# Shaping a nanobody against a Flavobacteriales protein

The starting design was a 113-residue nanobody aimed at a carboxypeptidase regulatory-like domain-containing protein from a Flavobacteriales bacterium, possibly just one domain of it.

Target: MRILLTAFLVGQVLLSHAVQLRVFGPVTDLETRAPLADVLVRVYKDGVKQKVLHTGVNGHYSFVLDNGSSYILRFSLPGRVTKCYAIDTHGPSWEDDNRIVDLSIEMTLFPTVPGLDLTFFDLPMGIARFTPMTGYLSWNDTYAQDIRSEVDRLMAEVAHRRQAIAAVDQRTLHQ

Starting nanobody: QVQLQESGGGLVQAGGSLRLSCAASGNIFLIGTMGWYRQAPGKEREFVAAIDMDGDTKYADSVKGRFTISRDNAKNTVYLQMNSLKPEDTAVYYCASNGRLYWGQGTQVTVSS

This is the structural model for those sequences.
Amino acid sequence: MRILLTAFLVGQVLLSHAVQLRVFGPVTDLETRAPLADVLVRVYKDGVKQKVLHTGVNGHYSFVLDNGSSYILRFSLPGRVTKCYAIDTHGPSWEDDNRIVDLSIEMTLFPTVPGLDLTFFDLPMGIARFTPMTGYLSWNDTYAQDIRSEVDRLMAEVAHRRQAIAAVDQRTLHQ
Amino acid sequence: QVQLQESGGGLVQAGGSLRLSCAASGNIFLIGTMGWYRQAPGKEREFVAAIDMDGDTKYADSVKGRFTISRDNAKNTVYLQMNSLKPEDTAVYYCASNGRLYWGQGTQVTVSS
Repeated sequence: MRILLTAFLVGQVLLSHAVQLRVFGPVTDLETRAPLADVLVRVYKDGVKQKVLHTGVNGHYSFVLDNGSSYILRFSLPGRVTKCYAIDTHGPSWEDDNRIVDLSIEMTLFPTVPGLDLTFFDLPMGIARFTPMTGYLSWNDTYAQDIRSEVDRLMAEVAHRRQAIAAVDQRTLHQ
Repeated sequence: QVQLQESGGGLVQAGGSLRLSCAASGNIFLIGTMGWYRQAPGKEREFVAAIDMDGDTKYADSVKGRFTISRDNAKNTVYLQMNSLKPEDTAVYYCASNGRLYWGQGTQVTVSS
């Protein structure tokens, strides 16, 4: 009885402590920063679509992630470039811990540009690791650096083409 | 990192059909949109078709109605069904992931008259 209790208690001491992560925040227009209602939010868990949400009238979404999975959240609105981010929640967890840590993540969307290939934005704009045992989250800075130059190049091209469209529209209004 | 492996290329008569496959492996976060590009000898690489995680597709005008891209997310595999093939479809076909960040080594498609 003492040996069995000791072995059982030692096994219980090896269990890790865990929290869950809730991601939430606004989806906004890149140029105006206005909130975007009715944005389709597709939640992929381990490559499989788990759930579909929509942003409310205030442009907000909210979702609690399960631990032990790879998540991608994709944000879509007609006429705009779909964007996403990724969160890895793998790691040891404590099954009796029901605490939730909140993380606000703003997603900015911008209109498609005719003739410009923007499929690069299907890559996550950020990849984070959430550590269930500690409740800490860290963004992958190496990944962010790896994509930075192409994101900057494409956003400069988007800005340039939108300025050209605006100049044509201004000229039309003066005629 | 992502590795892309194409298969299904070969020689086919004009008007025939061929199905290309591209299997992706590695970091699931980086697979994203998958697509096909092609390069004929002495020409620039050109876009053929793409499919995103949601199953939404895009095609080059030269292949619309003849080619169909599809994907199986459980297998991380994308397919290109090529029908009504023409000699001008002769090229090396490359699988590419999202934003052309990762490329396969290519598979030869030759359409004889």

The nanobody's CDR1 lay across target strands and reached neighbouring helices, CDR2 faced the target's Arg42, Tyr44 and Arg74, and CDR3 sat near its Asp117, Asp122 and Leu123. Numbering is sequential along each chain, not by antibody convention.

All structures and outcomes here are computed predictions, plausible but never measured. Each variant was compared with the parent sequence, the best design up to that point, and every substitution was in the nanobody.

## 1. Leu30→Asp and Asp52→Trp

Leu30 rested against the target's Tyr143, and Asp52 formed a salt bridge with its Arg74. Where both were replaced, predicted affinity fell sharply. The variant could not be placed reliably. Losing the hydrophobic contact, the charge pair or both could explain this.

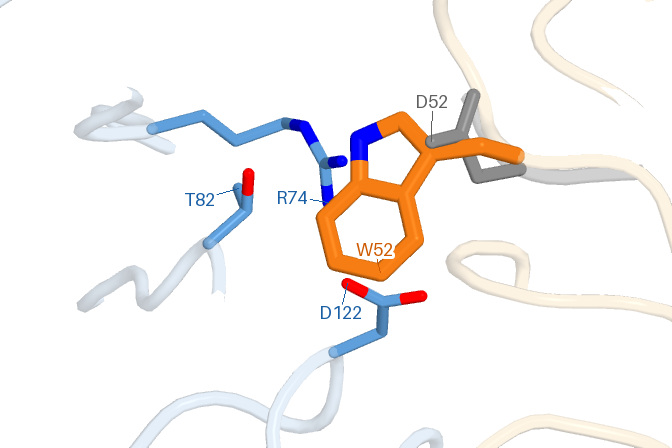
Asp52→Trp laid onto the earlier pose near target Arg74 and Asp122, with the old side chain gray, the new one orange and target residues blue. The close-ups each come from a single predicted structure, whose polar contacts are dashed; the description keeps to bonds found in a majority of the models.

## 2. Phe29→Ile

Phe29 nestled among the target's Ser70, Ile72, Ala86, Ile87, Asp88 and Ile127. For isoleucine, the prediction was much weaker binding. No dependable pose emerged, perhaps because a short, branched side chain cannot cover this largely hydrophobic patch as the flat ring did.

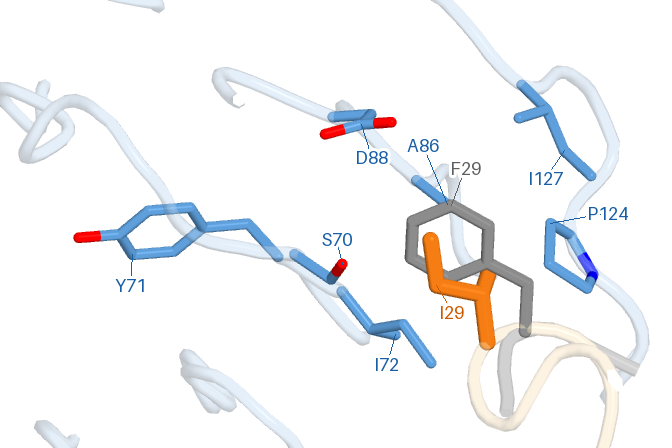
Phe29→Ile among target Ser70, Ile72, Ala86 and Ile127.

## 3. Asp54→Ser

Asp54 made salt bridges with the target's Arg42 and Arg74 and a hydrogen bond with its Tyr44. With serine here, the nanobody was expected to bind far less strongly. Its position became uncertain, probably because a neutral hydroxyl cannot offset the arginines' charge.

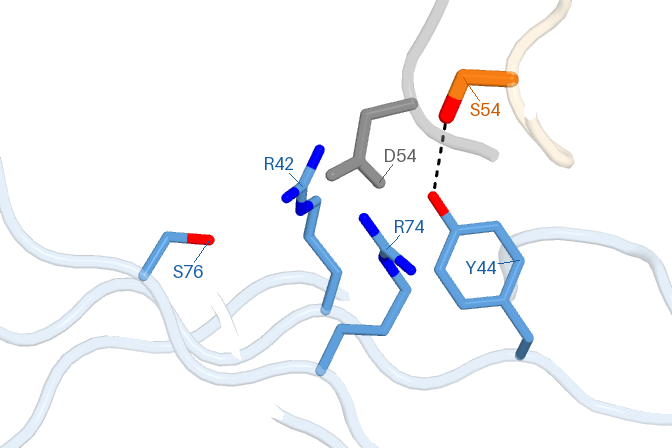
Asp54→Ser beside target Arg42, Tyr44 and Arg74.

## 4. Ile28→Leu and Gly99→Trp

Ile28 touched the target's Ser70, while Gly99 only grazed its Thr119 and Phe120. Once both substitutions were made, the modelled interaction was badly undermined, with no clear binding arrangement. Tryptophan may have crowded the space around glycine, although the leucine cannot be ruled out.

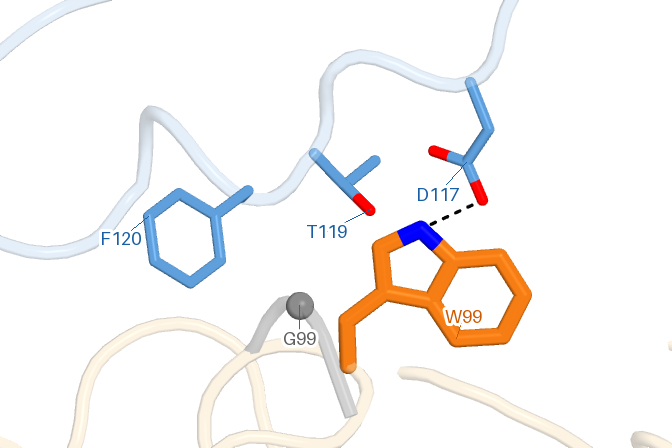
Gly99→Trp near target Asp117, Thr119 and Phe120.

## 5. Phe29→Trp and Thr33→Asp

Phe29 covered the target patch around Ile72 and Ile127, and Thr33 hydrogen-bonded to the target's Asp122. With this pair of substitutions, computed affinity dropped steeply. No convincing complex formed. A larger ring might fit poorly, and the new aspartate might repel Asp122.

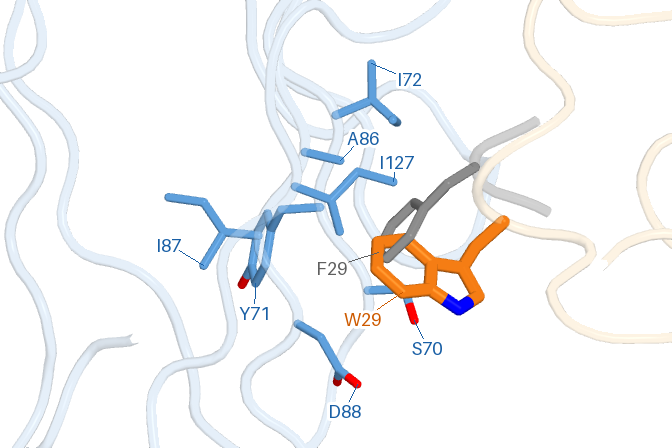
Phe29→Trp among target Ser70, Ile72, Ala86 and Ile127.

## 6. Asp54→Arg and Gly99→Val

Asp54 paired with the target's arginines, and Gly99 skimmed its Thr119 and Phe120. The predicted verdict was binding far below that of the parent sequence. The pose was unresolved. Placing a positive charge beside target Arg42 and Arg74 was a likely cause, though valine may have contributed.

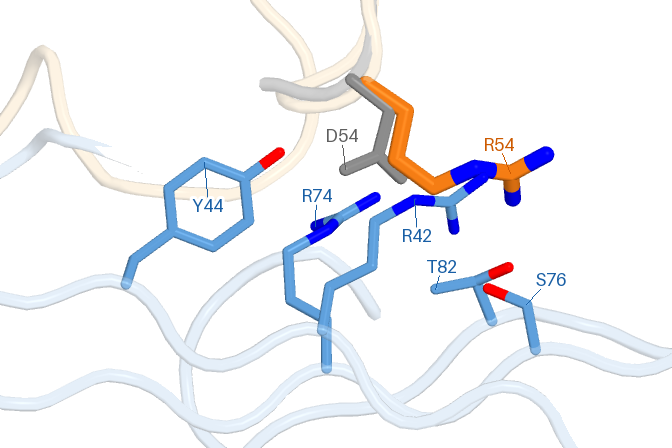
Asp54→Arg laid onto the earlier pose near target Arg42, Tyr44 and Arg74.

## 7. Asn98→Tyr and Leu101→Arg

Asn98 hydrogen-bonded to the backbone of the target's Asp122, and both it and Leu101 touched target Leu123. Edited this way, the nanobody was expected to bind more strongly, and the variant became the parent sequence.

Tyr98 kept the Leu123 contact but lost the hydrogen bond, while Arg101 lay against target Phe120. Elsewhere, the nanobody's Asp54 settled against target Arg74, and its framework Asn73 met target Gly47. Arginine's long chain and positive charge may suit this hydrophobic spot with acidic neighbours, but neither substitution could be credited alone.

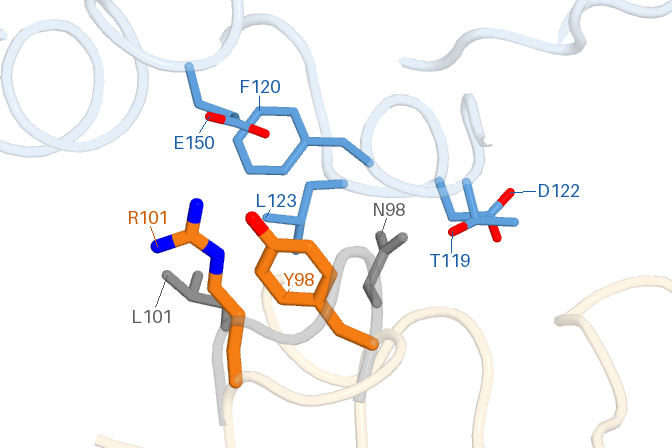
Asn98→Tyr and Leu101→Arg near target Phe120, Asp122 and Leu123.

## 8. Thr33→Asp

Thr33 still hydrogen-bonded to the target's Asp122. Once aspartate alone was introduced, the predicted interaction was greatly weakened. No trustworthy pose remained, most likely because a hydrogen-bond donor had given way to a carboxylate facing another negative charge.

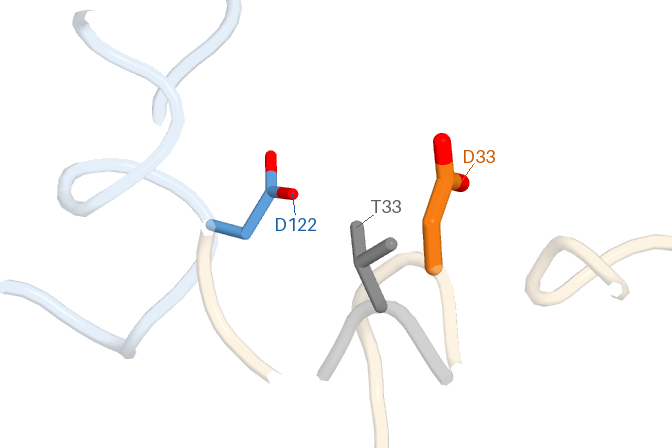
Thr33→Asp beside target Asp122.

## 9. Asp54→Tyr

Asp54 lay against the target's Arg42 and Arg74, pairing with both and hydrogen-bonding to its Tyr44. Where tyrosine took its place, modelled affinity plunged, and the nanobody found no definite position. Aromatic rings can stack with arginine, but that apparently could not replace the salt bridges.

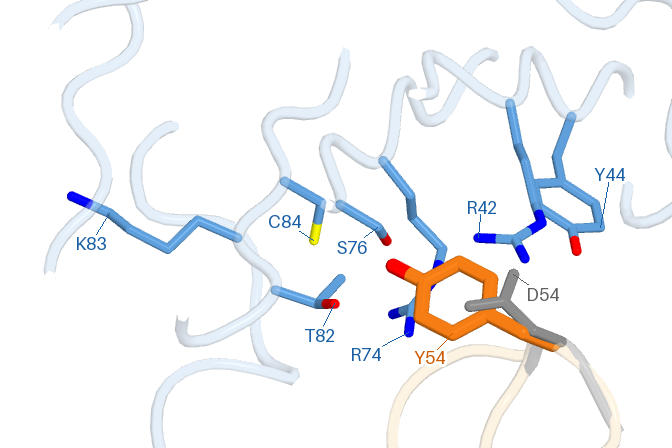
Asp54→Tyr laid onto the earlier pose near target Arg42, Tyr44 and Arg74.

## 10. Asp54→Gln

Asp54 held the same network with target Arg42, Tyr44 and Arg74. For glutamine, the prediction was a large loss of binding, without a credible pose. An amide can hydrogen-bond but is neutral. Together with serine and tyrosine, this suggested that the site needs negative charge.

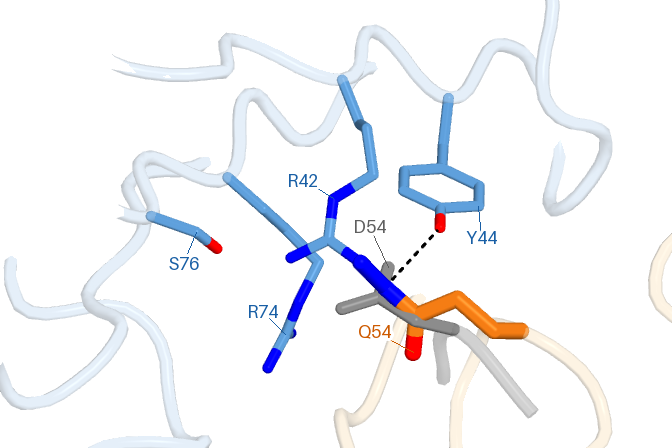
Asp54→Gln beside target Arg42, Tyr44 and Arg74.

## 11. Phe29→Trp

In this parent sequence, Phe29 touched the target's Ser70, Ile72, Ala86, Asp88 and Ile127. With tryptophan as the only substitution, the nanobody was expected to bind far less strongly.

Trp29 stayed on the patch, gaining target Ile87 but losing Ile72. The nanobody's Asn73 left target Gly47, while its Arg101 gained a salt bridge with target Asp146. The bigger ring probably fitted less well, though these contacts hardly explain so large a loss.

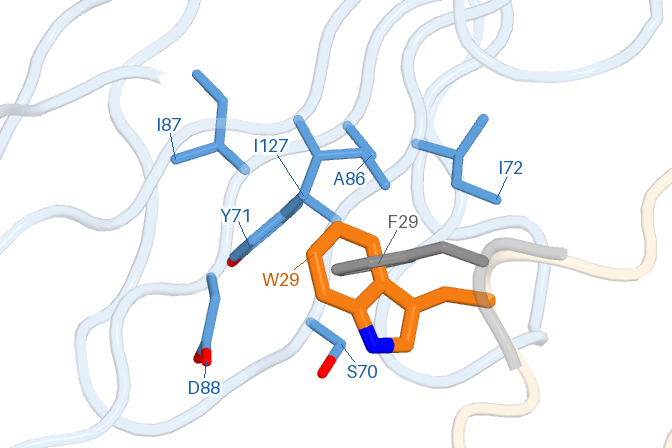
Phe29→Trp among target Ile72, Ala86, Ile87 and Ile127.

## 12. Leu30→Arg

Leu30 leaned on the target's Tyr143. Once it became arginine, the computed interaction was severely undermined. The complex could not be modelled with confidence, suggesting that this spot favors a compact hydrophobic side chain over a long, charged one.

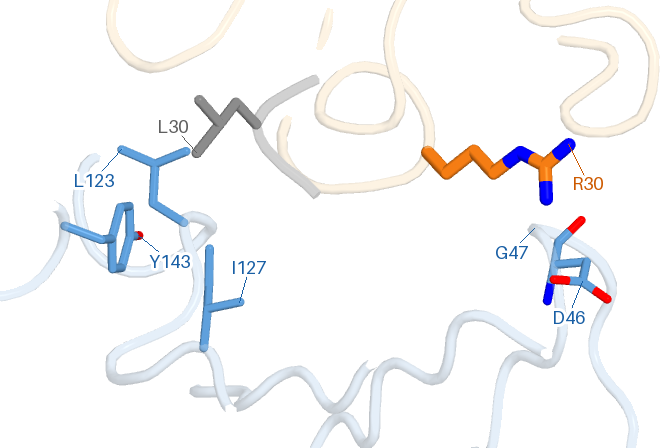
Leu30→Arg laid onto the earlier pose near target Leu123, Ile127 and Tyr143.

## 13. Tyr98→Ser

Tyr98 rested on the target's Leu123. Where serine replaced it, predicted affinity climbed, and this variant became the parent sequence, with Arg101 retained.

Ser98 still touched Leu123, and the nanobody's Arg101 now reached it too, while Asp54 lost some close contact with target Arg74. Removing the ring may have given Arg101 room to settle.

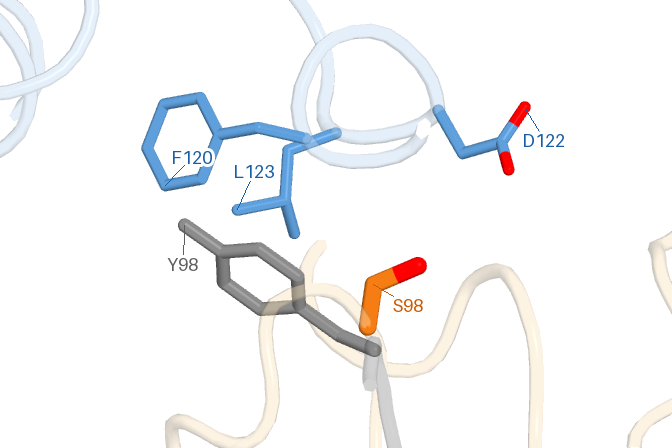
Tyr98→Ser near target Phe120, Asp122 and Leu123.

## 14. Phe29→Leu

Phe29 spanned the target's Ser70, Ile72, Ala86, Ile87, Asp88 and Ile127. For leucine, the prediction was weaker binding than the parent sequence.

Leu29 kept Ser70, Ile72 and Ala86 but fell short of the rest. The loss was milder than with isoleucine or tryptophan in earlier parent sequences, but together they suggested that shape matters here as well as hydrophobicity.

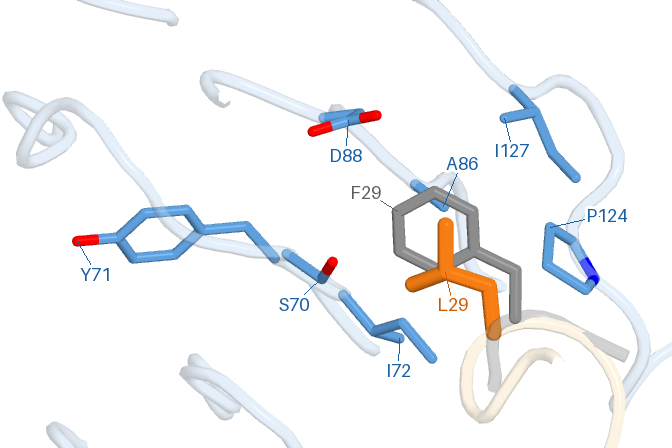
Phe29→Leu among target Ser70, Ile72, Ala86 and Ile127.

## 15. Phe29→Leu and Leu30→Trp

Phe29 occupied its usual patch, and Leu30 touched the target's Tyr143. With both substitutions, the nanobody was expected to bind much less strongly.

The pose shifted. Leu29 lost any consistent contact, and Trp30 lay against target Tyr44, Gly47 and Ile72. The nanobody's Asp54 gained a salt bridge with target Lys49, and its Gly99 backbone hydrogen-bonded to target Thr119. Since Leu29 alone cost less, tryptophan probably deepened the loss by displacing CDR1.

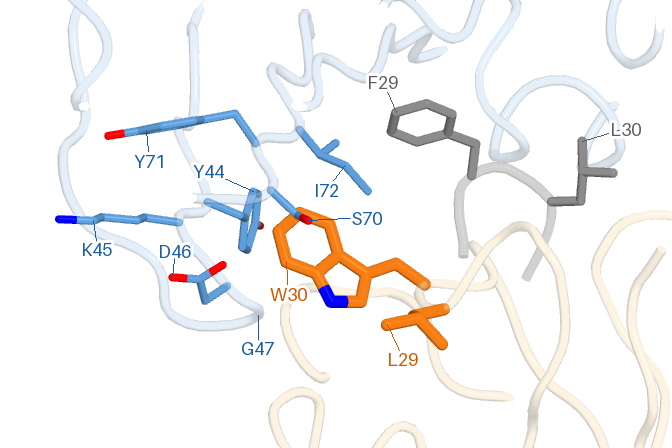
Phe29→Leu and Leu30→Trp near target Tyr44, Gly47 and Ile72, with the old binder laid onto the new pose.

## 16. Thr33→His

Thr33 touched and hydrogen-bonded to the target's Asp122. Once histidine was introduced, the predicted interaction was roughly preserved, and the parent sequence kept threonine.

His33 maintained the hydrogen bond, touched target Thr119 and bonded to its backbone, while the nanobody's Asp54 again lay against target Arg74. The extra contacts brought no clear gain. Donating a hydrogen bond to Asp122, which aspartate normally cannot do, seemed to be what mattered.

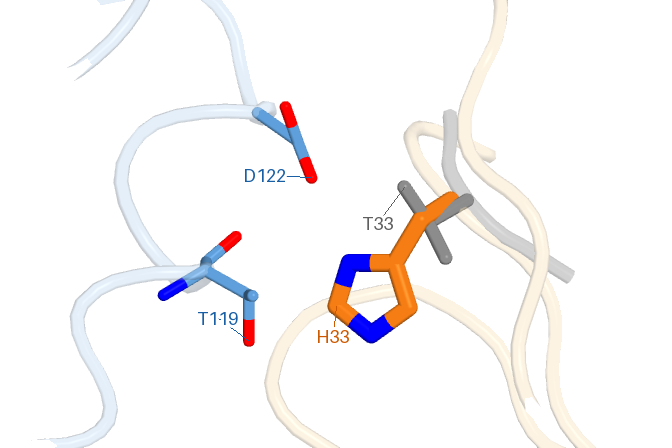
Thr33→His beside target Thr119 and Asp122.

## 17. Gly99→Ser and Arg100→Leu

Gly99 brushed the target's Phe120, and Arg100, salt-bridged to target Asp117 at the start, now touched it only faintly. Where both were replaced, computed affinity fell a long way.

Ser99 met Phe120 and made a backbone hydrogen bond to target Thr119, but Leu100 found no lasting partner. The nanobody's Asp54 gained a salt bridge with target Lys49, while Asp52 lost its bridge to target Arg74, and Ser98 and Arg101 left target Leu123. A rearranged CDR3 may have unsettled the wider interface, though either substitution could have been responsible.

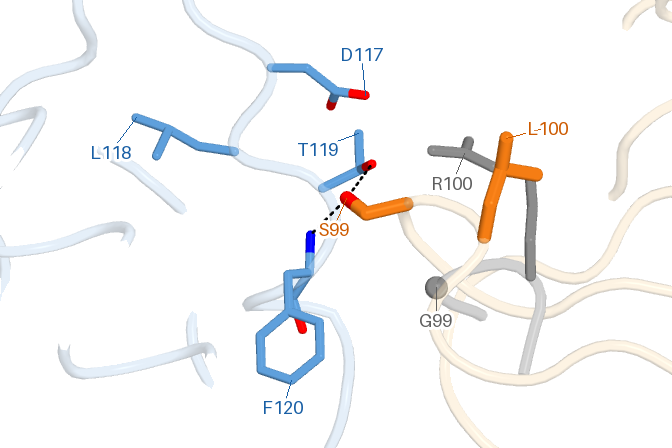
Gly99→Ser and Arg100→Leu near target Asp117, Thr119 and Phe120.

## The final design and what the target favors

The best design was variant 13, which differed from the start by Asn98→Ser and Leu101→Arg.

Final nanobody: QVQLQESGGGLVQAGGSLRLSCAASGNIFLIGTMGWYRQAPGKEREFVAAIDMDGDTKYADSVKGRFTISRDNAKNTVYLQMNSLKPEDTAVYYCASSGRRYWGQGTQVTVSS

Its predicted binding was far better than the starting design's, with moderate confidence in the modelled interface. Ser98 and Arg101 both touched target Leu123, and Arg101 formed a salt bridge with target Asp146.

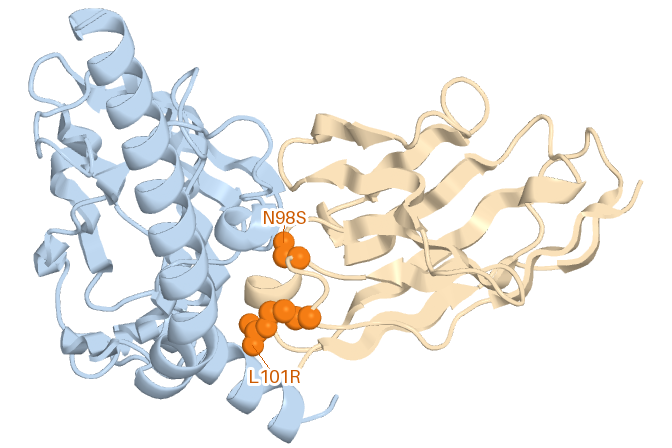
The whole final complex, with the target pale blue, the nanobody pale orange and side chains that differ from the start as orange spheres.

In CDR1, the predictions favored phenylalanine at 29 for the target's Ile72, Ala86 and Ile127 patch, leucine at 30 against its Tyr143, and a hydrogen-bond donor, threonine or histidine, at 33 facing its Asp122. In CDR2, they favored aspartate at 54 for target Arg42, Tyr44 and Arg74. The nanobody's Met53 and Asp52 also engaged Arg74, but Met53 was never varied and Asp52 never alone. In CDR3, they favored a small residue at 98 alongside arginine at 101.

The predictions argued against resizing Phe29, adding charge or bulk at 30, placing an acid at 33 or removing the charge at 54. Every variant replacing Gly99 also fared poorly, though always with a second substitution, so keeping glycine is the cautious choice.